Mutating a minibinder against a Kiloniella CHASE4 domain-containing protein

Target sequence: METENKFSLKNLTPALLLIFFSSIYLGYMYFRPAESVQQLAVLFSPEHTFQENIEALDTLDARLVRIGYWDNLLIVDFGKEIPVSDIQLPSALLLLDAIATGSCFFTKT

Starting binder: EPHRYRFEVEVPIGSSVEIVFRDDDGSSVRFIGVNLTSGNLFIFVEYTDKNGDVLYFSEYYPVSGAVSVTVDVEVDDDNELEVEYTVRQ

Predicted starting complex, target first:
Amino acid sequence: METENKFSLKNLTPALLLIFFSSIYLGYMYFRPAESVQQLAVLFSPEHTFQENIEALDTLDARLVRIGYWDNLLIVDFGKEIPVSDIQLPSALLLLDAIATGSCFFTKT
Amino acid sequence: EPHRYRFEVEVPIGSSVEIVFRDDDGSSVRFIGVNLTSGNLFIFVEYTDKNGDVLYFSEYYPVSGAVSVTVDVEVDDDNELEVEYTVRQ
Repeated sequence: METENKFSLKNLTPALLLIFFSSIYLGYMYFRPAESVQQLAVLFSPEHTFQENIEALDTLDARLVRIGYWDNLLIVDFGKEIPVSDIQLPSALLLLDAIATGSCFFTKT
Repeated sequence: EPHRYRFEVEVPIGSSVEIVFRDDDGSSVRFIGVNLTSGNLFIFVEYTDKNGDVLYFSEYYPVSGAVSVTVDVEVDDDNELEVEYTVRQ
């Protein structure tokens, strides 16, 4: 009977899960790149060096414009619009929207 | 006050060099040079001021082997980053 009249952590679990997954979904929608882009943010595996990442980008004729919040998060420019599906970067963990990644939300202090 | 950094580095083919200068006011300059296997020297400069604001310079310069690069970085009182470099092969 006591659980009917109190908000315990167990009674809040479904709401907390909904908030958690909704936040993940909103983040996904915010950072999702368009189908074709000229600029793109690339999150590389932290096991790769900056040199390896720049070499990989150079093979795609991509130019580094700036570094994002982390040294393995690079904002690049392809010089023309290309389909994101044509980008083959095996060392990349994620491809992200360049504007969202370079926004004031993710600038260094 | 204006900040100026001048240095010379050698960058063998397929290698990279990173140099960081830090000032007493908390500002810093980070230079990265990469002698790409494609035949370009990638030059990247990141200046972080004392407030944490960041300025960038990047450029690709065609090269045909190991190079020596003299770099002159200047940040004026208006927080404008100017980078001059000379490549010797």

All structures and binding outcomes described here were computed rather than measured.

1. L36N changed the binder's Leu36, on strand 3, which packed against Ile54, Glu55 and Asp58 of a target helix. The predicted verdict was a loss, so the starting design stayed the baseline. The mutant could not be placed reliably, probably because a polar amide covers Ile54 less well than leucine does.

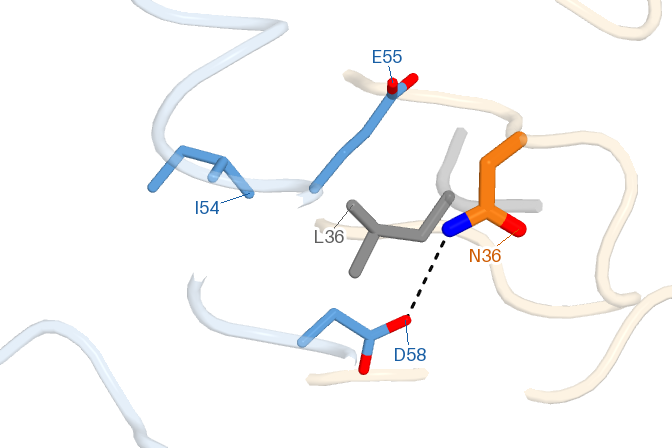
L36N near target Ile54, Glu55 and Asp58, with the old side chain gray, the new one orange and target residues blue. Here and below, any dashes link polar atoms that lie close in one sampled model; only those that persist from model to model count as bonds in the text.

2. L36Y put an aromatic ring at the same helix contact. This was likely a large setback, and it was dropped. No dependable complex emerged, suggesting that the site needed leucine's compact shape as well as its hydrophobicity.

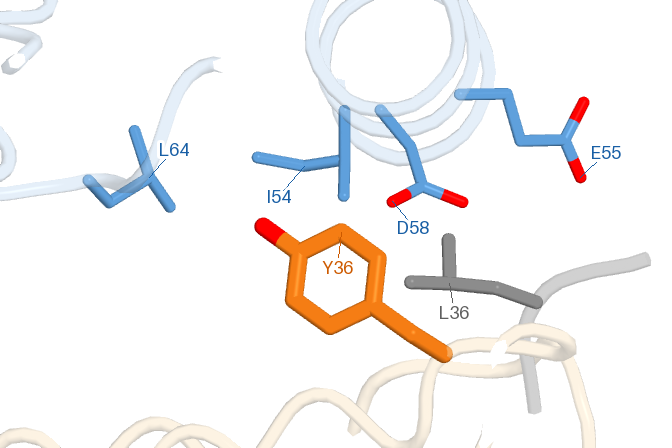
L36Y near target Ile54, Glu55, Asp58 and Leu64.

3. L36H/S58R changed Leu36 along with Ser58 on binder strand 5, which hydrogen-bonded to the backbone of target Leu64. The model said the pair greatly weakened the interface, and neither was kept. With the binding pose uncertain, either the polar ring or the long arginine could have been responsible.

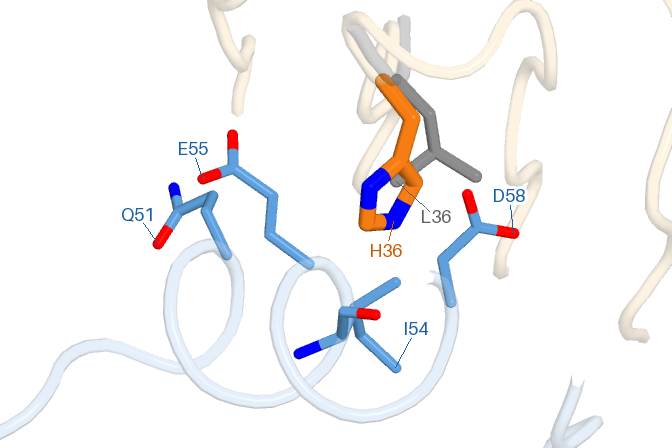
L36H near target Gln51, Ile54, Glu55 and Asp58.

4. S15T added a methyl group to Ser15, a strand 2 residue that only grazed target Gln51. Against the baseline, the mutant roughly tied on predicted affinity and was not adopted. Threonine made the same glancing contact, apparently leaving the methyl little to do.

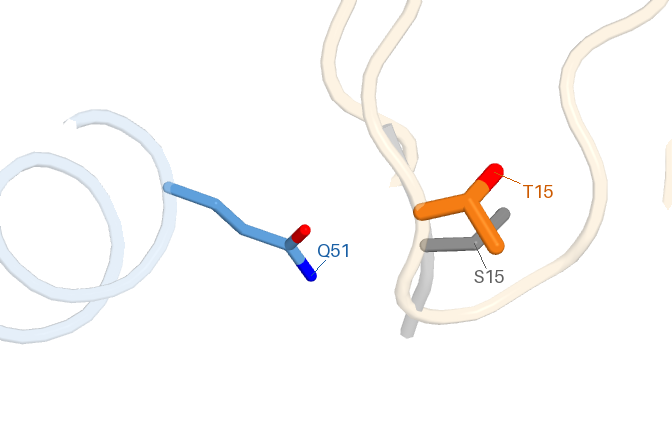
S15T beside target Gln51.

5. R30F/F44W replaced Arg30 on strand 3, salt-bridged to target Asp71, and Phe44 on strand 4, which lay against target Leu64, Arg66 and Ile67. Were the binder to take on both, the expected result would be a large loss of binding, so the baseline stood. The pose was unreliable. Phenylalanine cannot form the salt bridge and tryptophan may have been too bulky, but the effects were not separated.

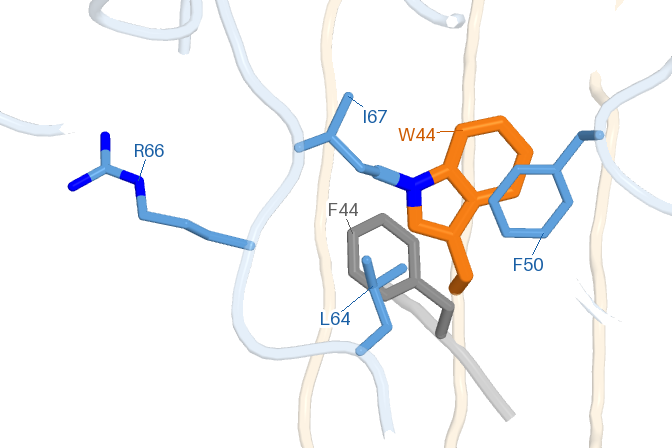
F44W among target Phe50, Leu64, Arg66 and Ile67.

6. G52V/V54L enlarged strand 5 residues Gly52, which brushed target Lys108, and Val54, which had no consistent target contact. For this binder, the pair was predicted to hinder binding and was discarded. The complex became uncertain, which such marginal contacts do not explain. Losing glycine's backbone freedom may have strained the binder itself.

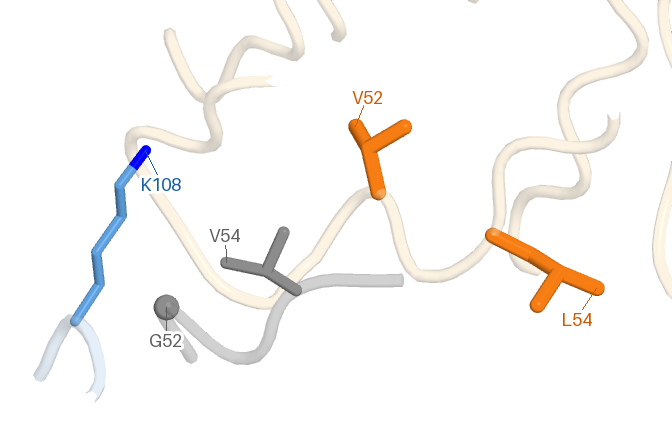
G52V/V54L laid onto the earlier design's pose, with target Lys108.

7. S16T/S58P changed Ser16 on strand 2, which rested on target Gln51, and Ser58, the hydrogen-bond partner of the target's Leu64 backbone. The computed verdict was a gain, and this mutant became the baseline. Thr16 hydrogen-bonded to Gln51 through both backbone and side chain, while Pro58 gave up serine's bond and packed on target Val65. Better polar anchoring, the new nonpolar contact or both could have helped.

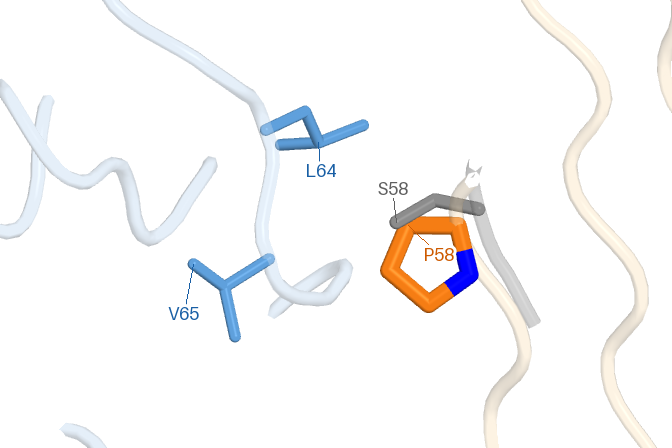
S58P beside target Leu64 and Val65.

8. N35Q lengthened Asn35 on strand 3, which lightly touched target Gln51 and Glu55. It was likely a major setback and was not retained. Gln35 remained just as peripheral, and binder Val34 gained packing on Gln51, so the contacts did not account for the drop.

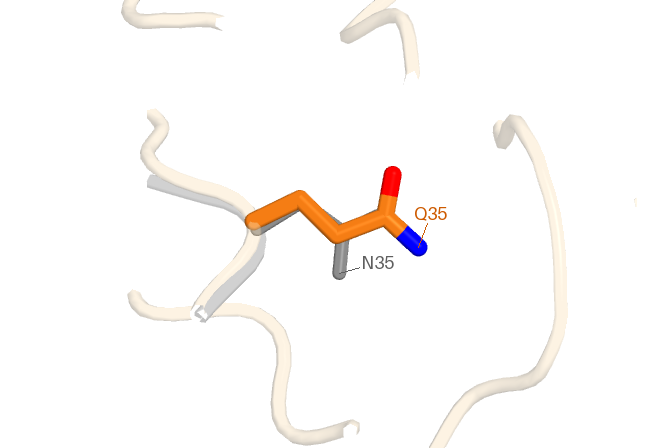
N35Q, with no target residue close enough to be drawn.

9. S15I/E59P altered Ser15, at the fringe of target Gln51, and Glu59 on strand 5, which had no stable target partner. The model said this severely weakened the interface, and the baseline was unchanged. Ile15 still only grazed Gln51, while Pro59 packed on target Leu64 and Val65, and binder Val34 on Gln51. However, binder Ser38 lost its hydrogen bond to Asp58, Phe44 left Arg66 and Pro58 left Val65. Consecutive prolines may have distorted the strand, though Ile15 could not be cleared.

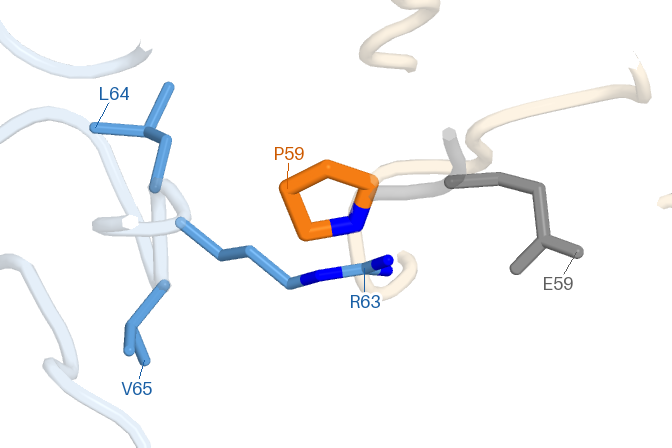
E59P near target Arg63, Leu64 and Val65.

10. T16H/V54A replaced Thr16, hydrogen-bonded to target Gln51, and shortened the binder's noncontacting Val54. Against the baseline, the mutant lost on predicted affinity and was set aside. His16 merely packed on Gln51, and Ala54 made no lasting contact. Binder Gly14 gained a backbone hydrogen bond to Gln51 and Val34 packed on it, but these perhaps could not make up for threonine's bonds.

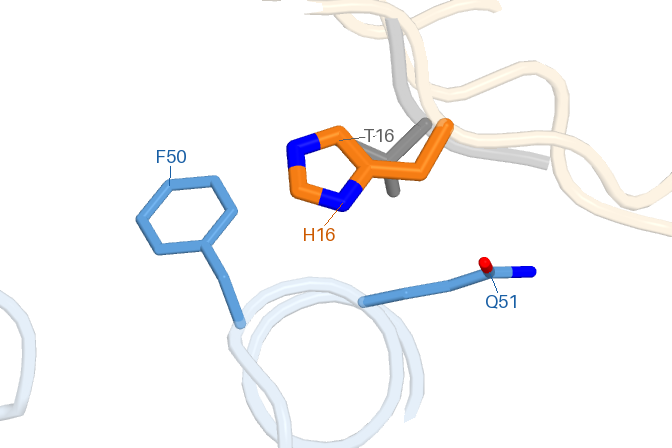
T16H near target Phe50 and Gln51.

11. P58S/E59D restored serine in place of Pro58, which packed on target Val65, and shortened the noncontacting Glu59. With both, the binder would be expected to bind far less well, so neither was carried forward. Ser58 recovered its bond to the Leu64 backbone, but binder Tyr60 lost its own. Asp59 skimmed target Arg63, and binder Val34 packed on Gln51. The result fitted a preference for proline at 58, although aspartate, a poor strand former, may also have contributed.

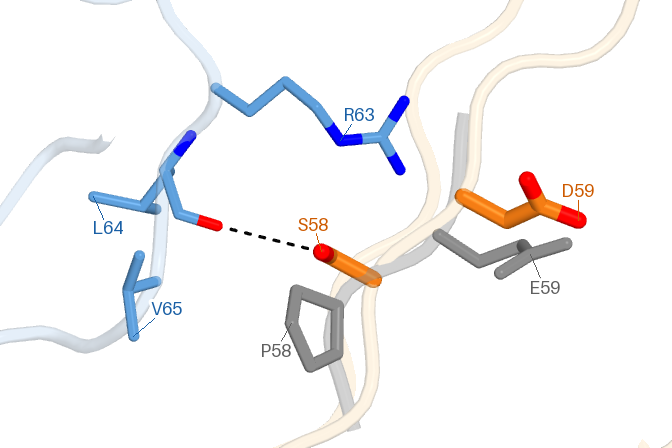
P58S/E59D near target Arg63, Leu64 and Val65.

12. F44Y added a hydroxyl to Phe44, then packed against target Arg66 and Ile67. For this binder, it was predicted to help binding, and it joined the baseline. Tyr44 kept that packing and hydrogen-bonded to the Ile67 backbone, while binder Gly14 regained its backbone bond to Gln51. The hydroxyl probably satisfied an exposed polar group on the target strand without disturbing the ring's fit.

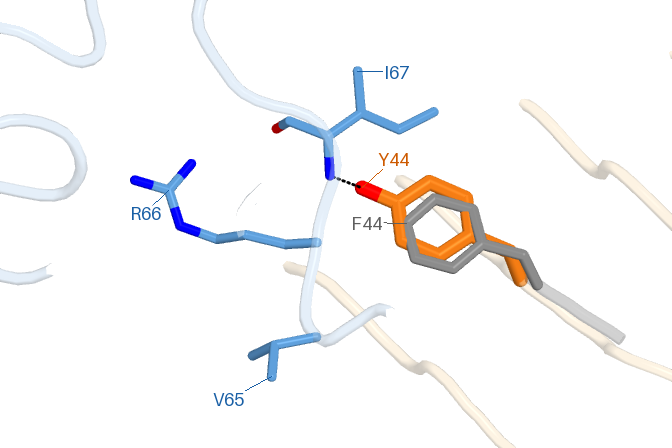
F44Y beside target Val65, Arg66 and Ile67.

13. N40K/V54P changed Asn40 on strand 4 and Val54 on strand 5, neither in regular contact with the target. The predicted verdict was neutral, and the baseline was retained. Lys40 formed a salt bridge with target Asp58, while Pro54 found no steady partner. Salt bridges often repay little more than the cost of shedding water, which may have applied here.

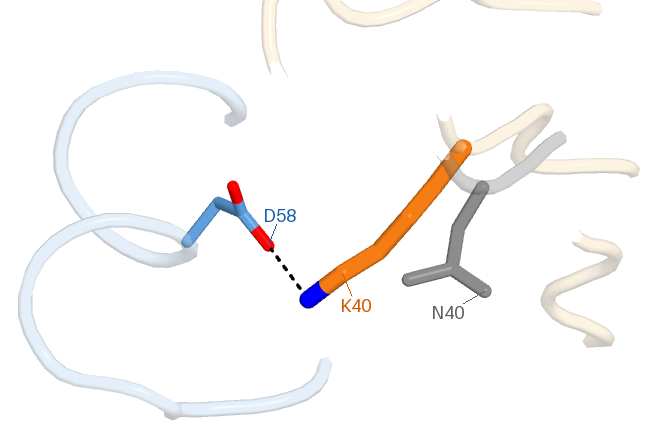
N40K beside target Asp58.

14. F42L/V54P paired that same proline substitution with a smaller side chain at Phe42, which sat on strand 4 against target Ile54 and Leu64. This was likely an improvement, and both mutations entered the baseline. Leu42 kept those partners, binder Tyr44 now reached Leu64, and Pro54 remained without stable contacts. Leucine may have let the hydrophobic patch settle more closely, though neither mutation was tested alone.

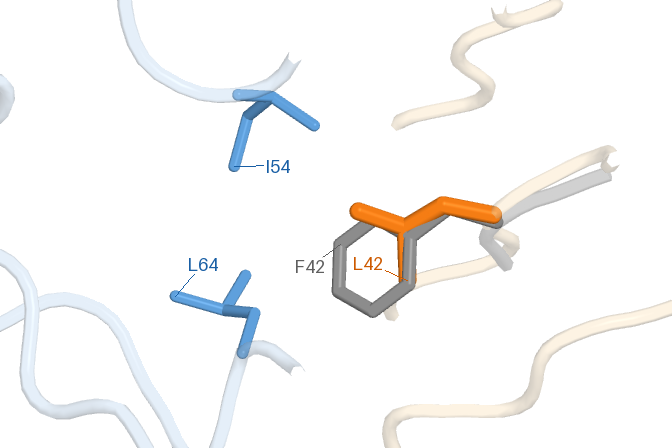
F42L against target Ile54 and Leu64.

15. L36F replaced Leu36, still lying on target Ile54, Glu55 and Asp58, with a purely nonpolar ring. The model said it sharply weakened the interface, and leucine stayed. No reliable pose was found, as with tyrosine earlier, implicating the ring's size and shape more than its polarity.

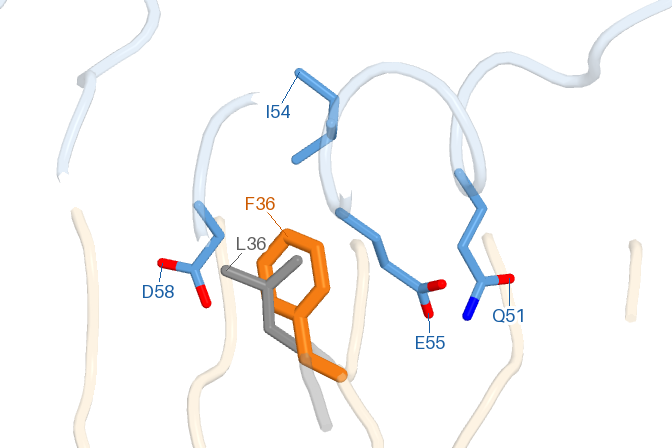
L36F near target Gln51, Ile54, Glu55 and Asp58.

16. S38M/Y60W changed loop residue Ser38, hydrogen-bonded to target Asp58, and Tyr60 on strand 5, which packed on target Arg63 and bonded to the Leu64 backbone. Against the baseline, the mutant lost heavily on predicted affinity and was dropped. Its placement was uncertain. Each mutation removed a hydroxyl and added bulk, so either could have been the cause.

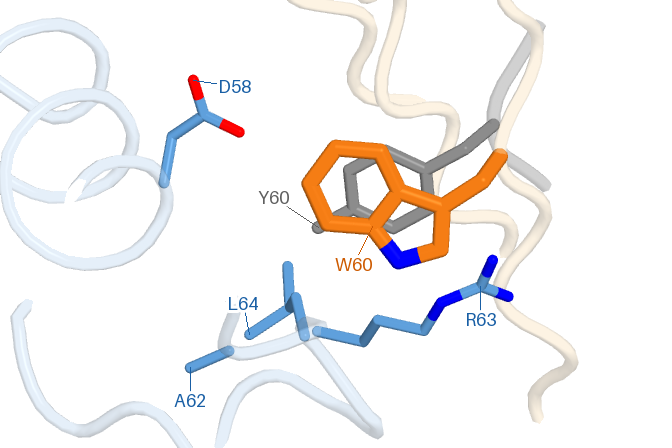
Y60W near target Asp58, Ala62, Arg63 and Leu64.

17. L36Y/Y44F revisited Leu36 on the target helix and removed the hydroxyl from Tyr44, which packed on target Leu64, Arg66 and Ile67 and bonded to the Ile67 backbone. Taking on both would be expected to cause a large loss of binding, so the baseline held. Phe44 kept the packing but lost the bond. Tyr36 touched Ile54 and Asp58 but not Glu55, and binder Thr37 lost its hydrogen bonds to Glu55. Binder Val34 also left Phe50, while Thr16 gained packing on Gln51. The ring at 36 may have displaced its neighbors, and the earlier single mutants suggested that both changes were costly.

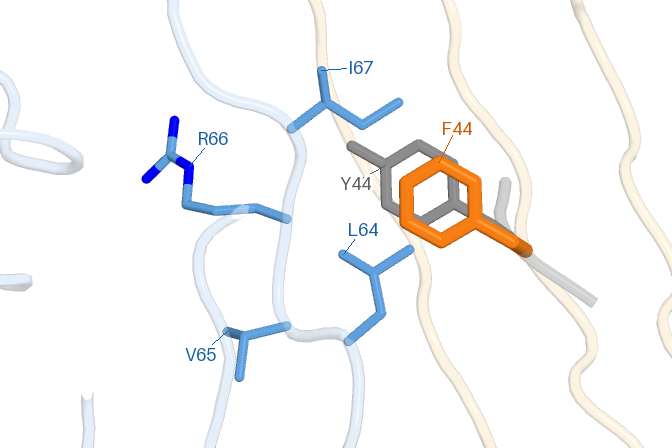
Y44F beside target Leu64, Val65, Arg66 and Ile67.

The best design was mutant 14, carrying S16T/F42L/F44Y/V54P/S58P. It had a confidently modelled interface and was predicted to bind far better than the starting binder.

Final binder: EPHRYRFEVEVPIGSTVEIVFRDDDGSSVRFIGVNLTSGNLLIYVEYTDKNGDPLYFPEYYPVSGAVSVTVDVEVDDDNELEVEYTVRQ

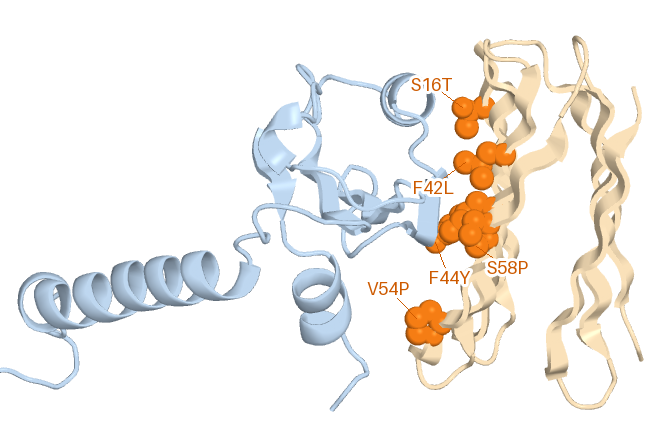
The final complex, with the target pale blue, the binder pale orange and side chains that differ from the start as orange spheres.

Against this target, the predictions favored compact hydrophobic side chains bordered by hydrogen-bonding hydroxyls. On the target helix, binder Leu36 covered Ile54, Leu42 bridged Ile54 and Leu64, and Ile32 and Val34 covered Phe50. Around them, binder Thr16, Thr37 and Ser38 bonded to Gln51, Glu55 and Asp58, respectively.

Along the target strand, the predictions favored tyrosines that both packed and hydrogen-bonded: Tyr44 to the Ile67 backbone, Tyr56 to Arg66 and Tyr60 to the Leu64 backbone. Binder Pro58 supplied nonpolar contact with Leu64 and Val65, and Arg30 paired with target Asp71. Of all these preferences, only Leu36 and Tyr44 were established by single mutations.

The predictions argued against aromatic or polar replacements at binder position 36, and against glutamine at 35. More tentatively, since the evidence came from paired mutations, they disfavored tryptophan at 44 or 60, proline or aspartate at 59, and removing the polar groups at 30 and 38.